The binder covered a surface of strands and loops on a thermonuclease family protein from Sulfitobacter sediminilitoris. The strands presented a valine among polar and charged side chains, while the loops contributed two tyrosines and a run of mostly small residues. All structures and binding outcomes described here came from computation, and none was measured.

Target sequence: MQGPGGIQVKRVTVVDGDTIRARGQSASIRLVGFNTPETYNPVCEAGLALGKQATARLKELLRNASSIDLEIVPCACRPGTQGTEDCNYGRQCGKLSVDGRDVGRTLISEGLAAPFRCGTTACPPTPRPWCK

Starting design, an 89-residue minibinder: GLPYIIINDPRVIVKMDDGHIIMTIIGLSKERIEELKKLFIEEVDEIKVKLPDGRIYLLALLKIPVTPSGDLRMVWKILEELTEEEAKQ

Here is the predicted structure of the unmutated complex.
Amino acid sequence: MQGPGGIQVKRVTVVDGDTIRARGQSASIRLVGFNTPETYNPVCEAGLALGKQATARLKELLRNASSIDLEIVPCACRPGTQGTEDCNYGRQCGKLSVDGRDVGRTLISEGLAAPFRCGTTACPPTPRPWCK
Amino acid sequence: GLPYIIINDPRVIVKMDDGHIIMTIIGLSKERIEELKKLFIEEVDEIKVKLPDGRIYLLALLKIPVTPSGDLRMVWKILEELTEEEAKQ
């Protein structure tokens, strides 16, 4: 049975701190509004530990959630490229809320992510404040 | 544990691109492609893969795109490089 927002916790897998995949979907979802540190080939050592922490925290938020809401939104990509590999490696984009709170806001407030705001067709350089 | 796949078949084409691995499996029948797509979409979140060069990666499935040729193509995000010991866990 799905809770409010249409997604059950068991049907969502965390890829990393800013990407999830709903089972039965051929594309994962990049969560917009924030960036978490990379867990592979990081720019700096501090980013590695934080990226692993961000991933673990998102898993914990979902595991403890009473309600989950996922809103699919357009990605900040060139017109006509949504759903293609030219746009986020073919991922969709979305906003994820747990118990009424956007997970990006939670991760940012806990020091595990940076705000990352894009325009309609492009993004600024990816923020990595954990690396000087 | 997680599926551990050792790639030593030239029909599995692997390309690395900025923290991602793109796999294309050629020579599959249409029926086999649909079977594998369903399996990966429904049952697989992460895999461990050993590449022909001996490197081992933990991968998460990002997308199974439609291809012009009809071949099975999978886009994976690299989560971590693993040791042999870690791969066997």
């Amino acid at each position: 049975m799905q809770g409010p927002g249409g997604i059950q916790v068991k049907r969502v897998t965390v890829v990393d701190g800013d990407t999830i995949r709903a089972r039965g979907q051929s594309a994962s979802i990049r969560l917009v509004g924030f960036n978490t540190p990379e867990t592979y080939n990081p720019v700096c050592e501090a980013g590695l530990a934080l990226g692993k922490q961000a991933t673990a925290r998102l898993k914990e938020l979902l595991r403890n959630a009473s309600s989950i809401d996922l809103e699919i939104v357009p990605c900040a990509c060139r017109p006509g490229t949504q759903g293609t590999e030219d746009c986020n490696y073919g991922r969709q984009c979305g906003k994820l809320s747990v118990d009424g709170r956007d997970v990006g806001r939670t991760l940012i407030s806990e020091g595990l992510a940076a705000p990352f705001r894009c325009g309609t067709t492009a993004c600024p350089p990816t923020p990595r404040p954990w690396c000087k | 544990g997680l599926p551990y796949i050792i790639i030593n078949d030239p029909r599995v084409i692997v390309k690395m691109d900025d923290g991602h691995i793109i796999m294309t499996i050629i020579g599959l029948s249409k029926e086999r492609i649909e079977e594998l797509k369903k399996l990966f979409i429904e049952e697989v979140d992460e895999i461990k893969v050993k590449l022909p060069d001996g490197r081992i990666y933990l991968l998460a499935l990002l997308k199974i795109p439609v291809t012009p040729s009809g071949d099975l193509r999978m886009v994976w995000k690299i989560l971590e490089e693993l040791t042999e010991e870690e791969a066997k866990q």

At the start, the binder's fifth strand ran alongside target S26 to S28, joined to them by backbone hydrogen bonds. Its sixth strand reached target V15, D16, Y40 and E85. Binder D17, H20 and V75 gathered around target Y89, and the end of the first helix and the following loop met target R21.

## Round 1: position 78

With I to W at position 78, the binder was predicted to bind worse than the starting design. Binder I78, in the sixth strand, had rested against target Y40. The tryptophan variant could not be placed reliably on the target, so its contacts were unknown. The large indole may have been hard to accommodate, and isoleucine stayed.

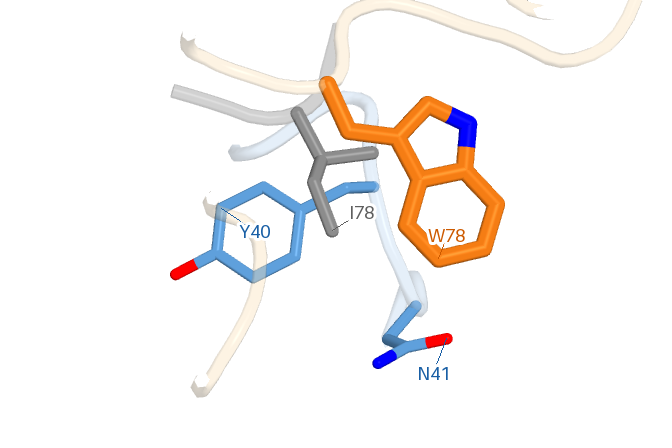
I to W at position 78 beside target Y40 and N41, with the old side chain gray, the new one orange and target residues blue. These views use one predicted model apiece and draw its polar contacts as dashes; some don't hold up in repeat predictions, and the text doesn't count them.

## Round 2: position 64

Changing I to P at position 64 gave a design predicted to bind better. In the fifth strand, binder I64 had formed a backbone hydrogen bond with target S26. Proline, which has no amide hydrogen to donate, lost that bond and lay against target S26 and A27 instead. Binder I41 also lost its packing with target G24 and S26, and binder K63 with target A27. The ring's fit may have outweighed these losses, and this became the best design so far.

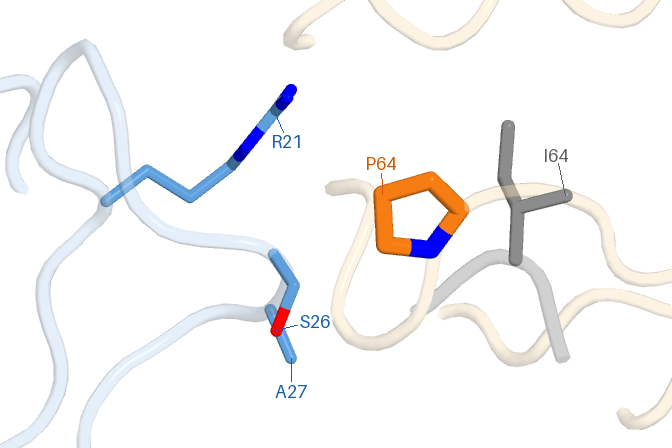
I to P at position 64, with target R21, S26 and A27.

## Round 3: position 78

The mutation I to Y at position 78 was predicted to bind far worse than the best design so far. Tyrosine still met target Y40, but binder Y57 lost its own contact with that ring, and the backbone of binder V44 lost its hydrogen bond to target R21. Together with the tryptophan result, this suggested that the site suited a compact aliphatic side chain more than an aromatic one. I78 was kept.

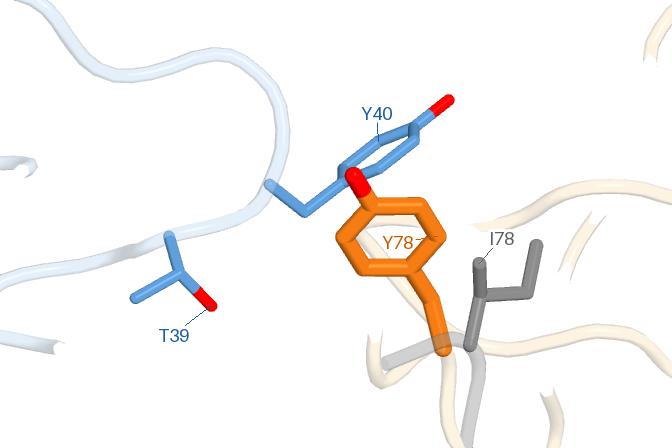
I to Y at position 78, with target T39 and Y40.

## Round 4: position 26

Predicted binding was about the same after I to T at position 26. Neither side chain at this binder loop position made lasting contact with the target, which probably explained why added polarity mattered little. The mutation was not carried forward.

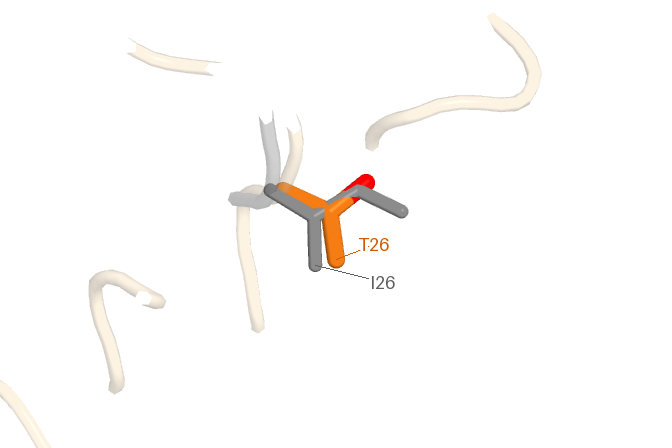
I to T at position 26, with no target residue near enough to draw.

## Round 5: position 55

Swapping R to K at position 55 left predicted binding essentially unchanged. Although this residue belonged to the binder's fifth strand, neither version engaged the target consistently, and the positive charge was preserved. Arginine remained.

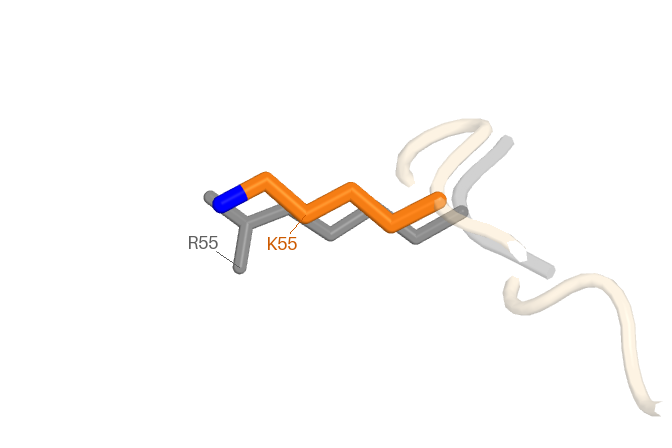
R to K at position 55, with no target residue within drawing range.

## Round 6: position 65

With P to G at position 65, the design was predicted to bind better. Neither residue at this fifth-strand position held a steady contact with the target. Elsewhere, the backbone of binder F40 gained a hydrogen bond to target R21, and binder I41 regained contact with target S26. Replacing the second of two consecutive prolines with flexible glycine may have let the binder settle more comfortably. The best design so far now carried P64 and G65.

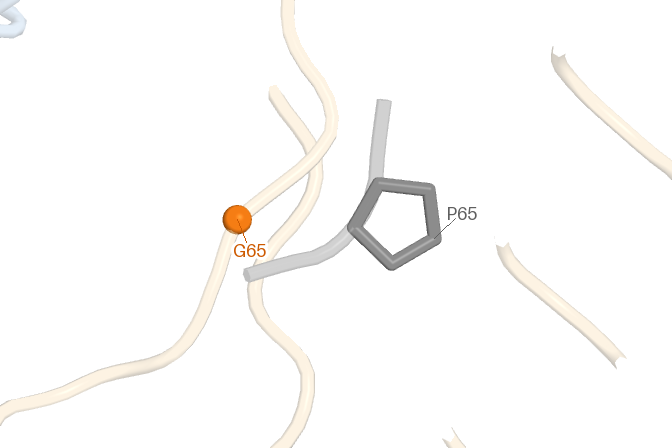
P to G at position 65, with no target residue close enough to show.

## Round 7: position 18

The variant with D to V at position 18 was predicted to bind worse. Both residues only grazed target Y89 from their binder loop, while binder Y57 lost contact with target Y40. The local contacts did not explain the result, though β-branched valine may have suited the loop's shape poorly. Aspartate was retained.

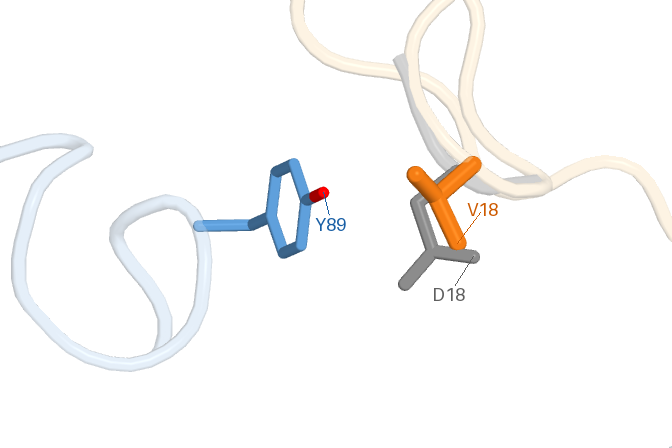
D to V at position 18, with target Y89.

## Round 8: position 44

V to I at position 44 made no appreciable difference to predicted binding. This binder loop residue hydrogen-bonded to target R21 through its backbone both before and after, so the extra carbon presumably had little to add. Valine stayed.

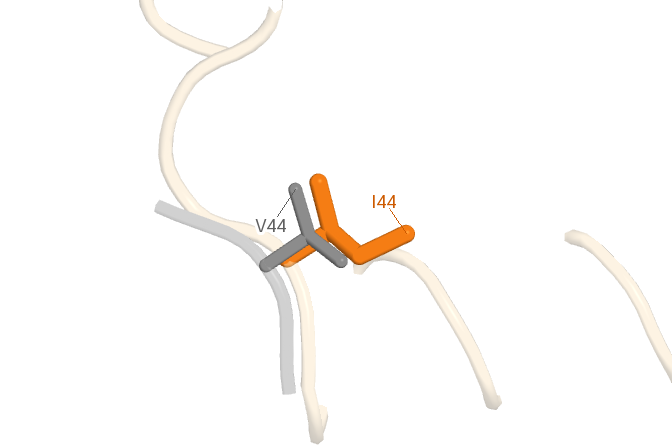
V to I at position 44, with no target residue near enough to appear.

## Round 9: position 17

After D to L at position 17, the binder was predicted to bind worse. D17, in the second strand, had nestled against target Y89 and hydrogen-bonded to it through both side chain and backbone. Leucine, whose side chain cannot hydrogen-bond, merely brushed the tyrosine. Binder D18 picked up a hydrogen bond to Y89, apparently too little to compensate, and binder P64 slipped from target S26. The mutation was dropped.

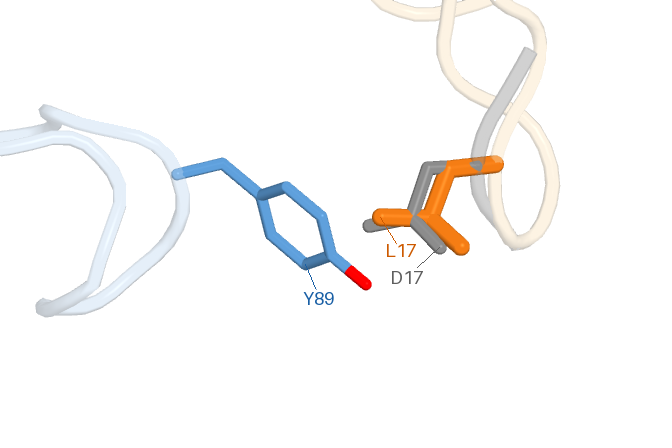
D to L at position 17, with target Y89.

## Round 10: position 75

Shortening V to A at position 75 produced a design predicted to bind far worse. From the sixth strand, binder V75 had touched both target E85 and Y89, whereas alanine reached only Y89. Binder I22 came into contact with Y89, and binder P64 lost contact with target S26. Valine's branched side chain probably filled space that a methyl group could not, and may also have supported the strand. V75 was kept.

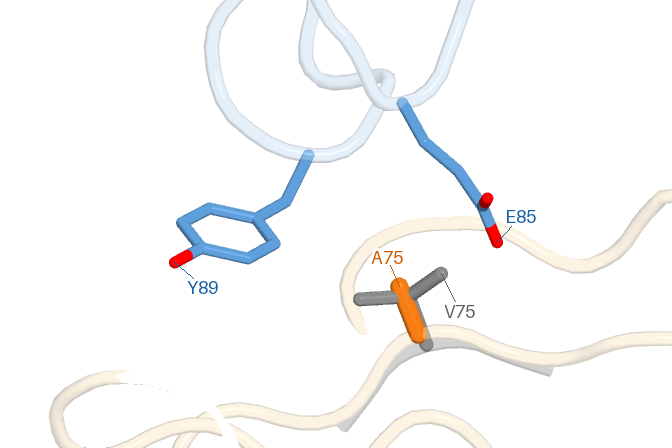
V to A at position 75, with target E85 and Y89.

## Round 11: position 63

The design carrying K to T at position 63 was predicted to bind worse. Binder K63 had extended from the fifth strand, lying against target G90 and hydrogen-bonding to the backbone of target G83. Threonine touched target A27 and G90 but lost the bond to G83, and binder P64 again left target S26. Lysine's long reach and terminal amine seemed to matter, and it remained.

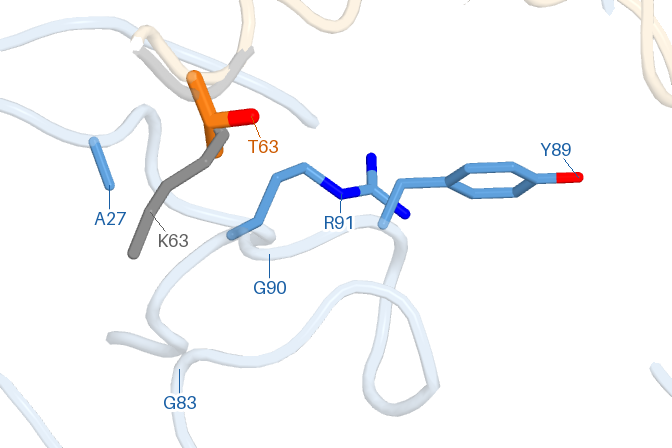
K to T at position 63, with target A27, G83, Y89, G90 and R91.

## Round 12: position 45

Lengthening D to E at position 45 left predicted binding roughly level. Both acids at this binder loop position touched and hydrogen-bonded to target T13. Aspartate's salt bridge with target R21 gave way to a hydrogen bond from glutamate's backbone to the same arginine, apparently an even trade. D45 stayed.

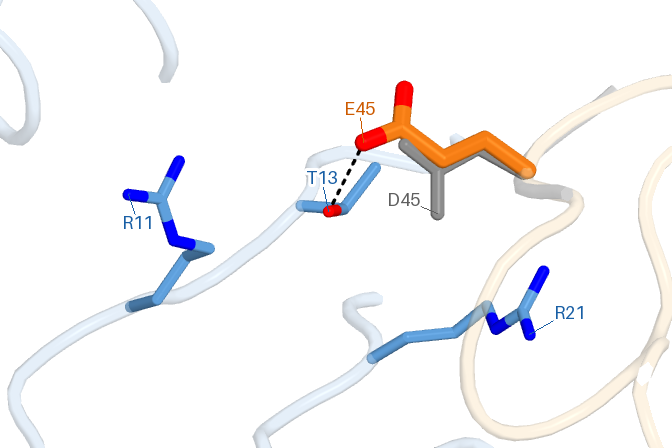
D to E at position 45, with target R11, T13 and R21.

## Round 13: position 81

For E to L at position 81, the prediction was about the same as for the best design so far. Both residues only skimmed target Y40 from the binder's sixth strand, so leucine probably buried little useful hydrophobic surface. It was not adopted.

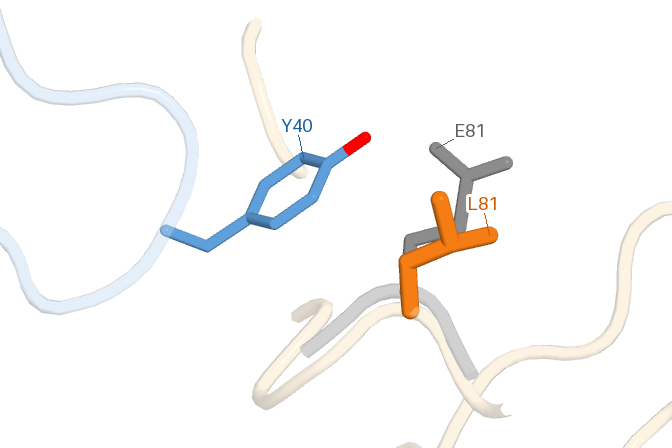
E to L at position 81, with target Y40.

## Round 14: position 79

With L to F at position 79, the binder was predicted to bind far worse. Binder L79, in the sixth strand, had leaned on target V15. No dependable arrangement of the complex emerged for the phenylalanine variant. A rigid ring may have fitted poorly where leucine could adjust, though no contacts were available to confirm this. Leucine was retained.

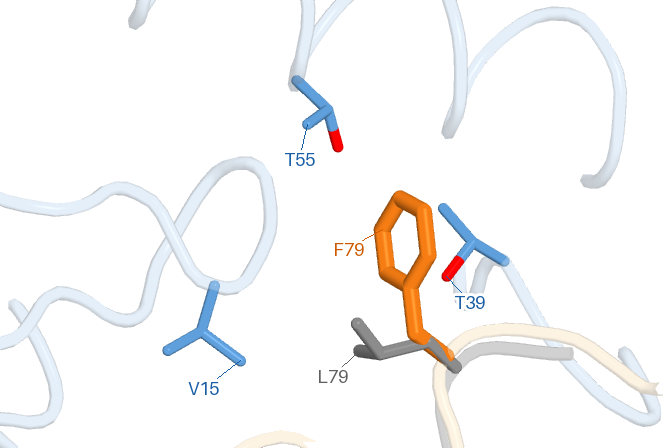
L to F at position 79, with target V15, T39 and T55.

## Round 15: position 64

The reversal P to I at position 64 was predicted to bind far better. Isoleucine restored the backbone hydrogen bond with target S26 while keeping close contact with that residue. Binder I41 gained contact with target G24 and Q25, and binder K63 with target A27. In exchange, I41 lost its backbone hydrogen bond to target R21, and binder L79 loosened from target V15.

Proline had been favored here in round 2, when the next residue was P65. With G65 instead, the strand may have been freer to combine backbone pairing with side-chain packing. The variant with I64 and G65 became the best design so far.

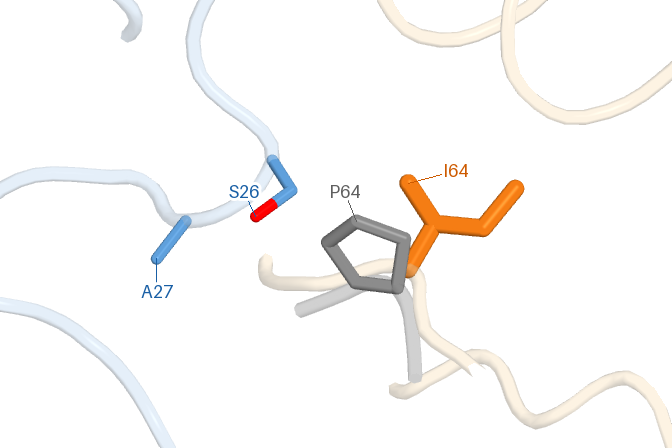
P to I at position 64, with target S26 and A27.

## Round 16: position 79

Introducing L to Y at position 79 gave a binder predicted to bind worse. Binder L79 now made only glancing contact with target V15, T39 and Y40. Tyrosine pressed against V15 and hydrogen-bonded to its backbone, but binder A60 lost contact with that valine. As with phenylalanine, the ring may have been too bulky, here displacing an existing contact to make its own. L79 stayed.

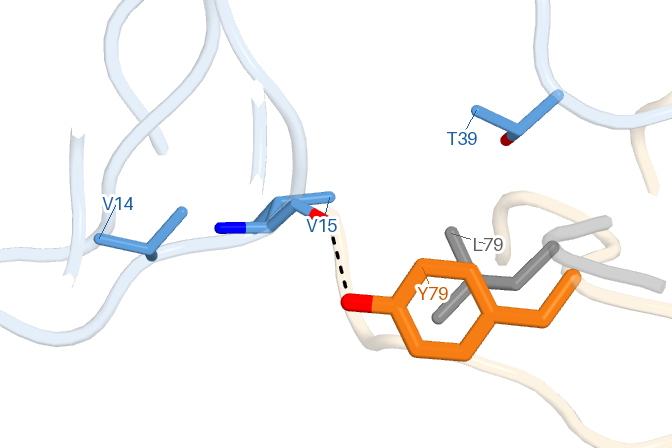
L to Y at position 79, with target V14, V15 and T39.

## Round 17: position 41

I to E at position 41 had little effect on predicted binding. From the binder's first helix, both residues lay along target G24, Q25 and S26, and glutamate added a backbone-to-backbone hydrogen bond with G24. This polar loop seemed to accept either a hydrophobic or a charged neighbor. Isoleucine was kept.

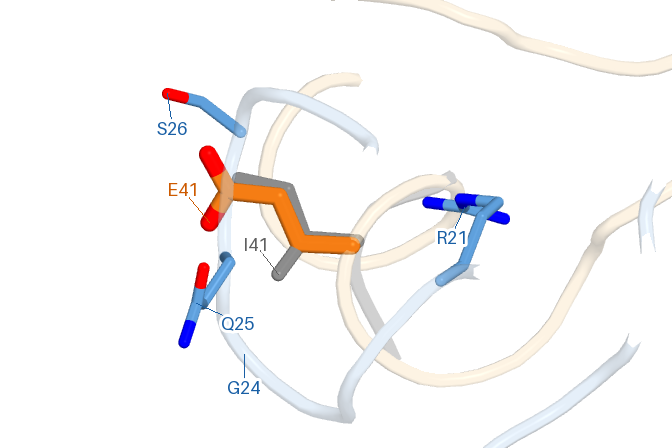
I to E at position 41, with target R21, G24, Q25 and S26.

## Round 18: position 57

Predicted binding held about steady with Y to F at position 57. Either ring on the binder's fifth strand sat against target Y40, suggesting that the hydroxyl was dispensable. Binder L79 regained contact with target V15 without a clear benefit, and tyrosine remained.

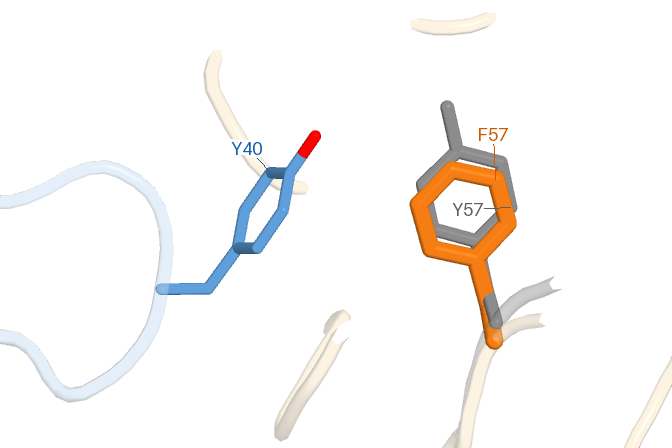
Y to F at position 57, with target Y40.

## The final design

The best design overall came from round 15: GLPYIIINDPRVIVKMDDGHIIMTIIGLSKERIEELKKLFIEEVDEIKVKLPDGRIYLLALLKIGVTPSGDLRMVWKILEELTEEEAKQ

It was predicted to bind far better than the start, with a confidently modelled interface. Because position 64 had returned to isoleucine, the only net mutation was P to G at position 65. That residue had shown no steady target contact, so its benefit was probably indirect. Relative to the start, binder I64 added packing against target S26, and binder F40 and L61 engaged target R21.

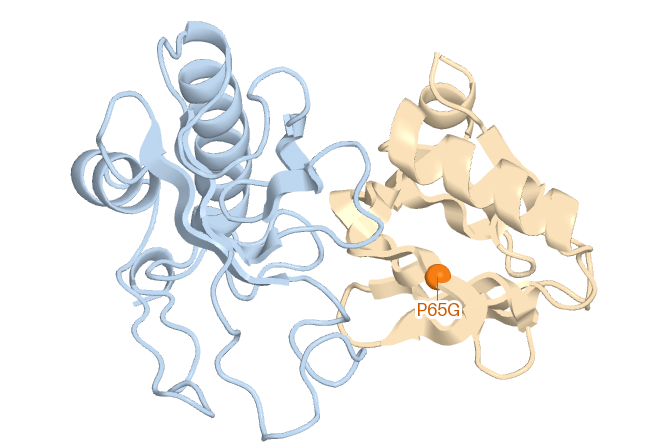
The final complex, with the target pale blue, the binder pale orange and the changed position, 65, as orange spheres.

## What this target wanted from a binder

The predictions favored backbone pairing of binder L62 and I64 with target S28 and S26, followed by glycine rather than proline at position 65. Between them, position 63 favored a lysine long enough to reach the backbone of target G83. Around target Y89, they favored hydrogen-bonding aspartate at binder position 17 and valine's bulk at 75, with aspartate also preferred at 18. Near target Y40 and V15, aliphatic I78 and L79 fared best, while binder position 57 accepted either tyrosine or phenylalanine. Either acid served at position 45, beside target T13 and R21, and the mutations tried at 26, 41, 44, 55 and 81 mattered little.

The mutations to avoid, by these predictions, were aromatic rings at 78 or 79, shorter side chains at 63 or 75, hydrophobic replacements at 17 or 18, and proline at 64 once glycine followed it.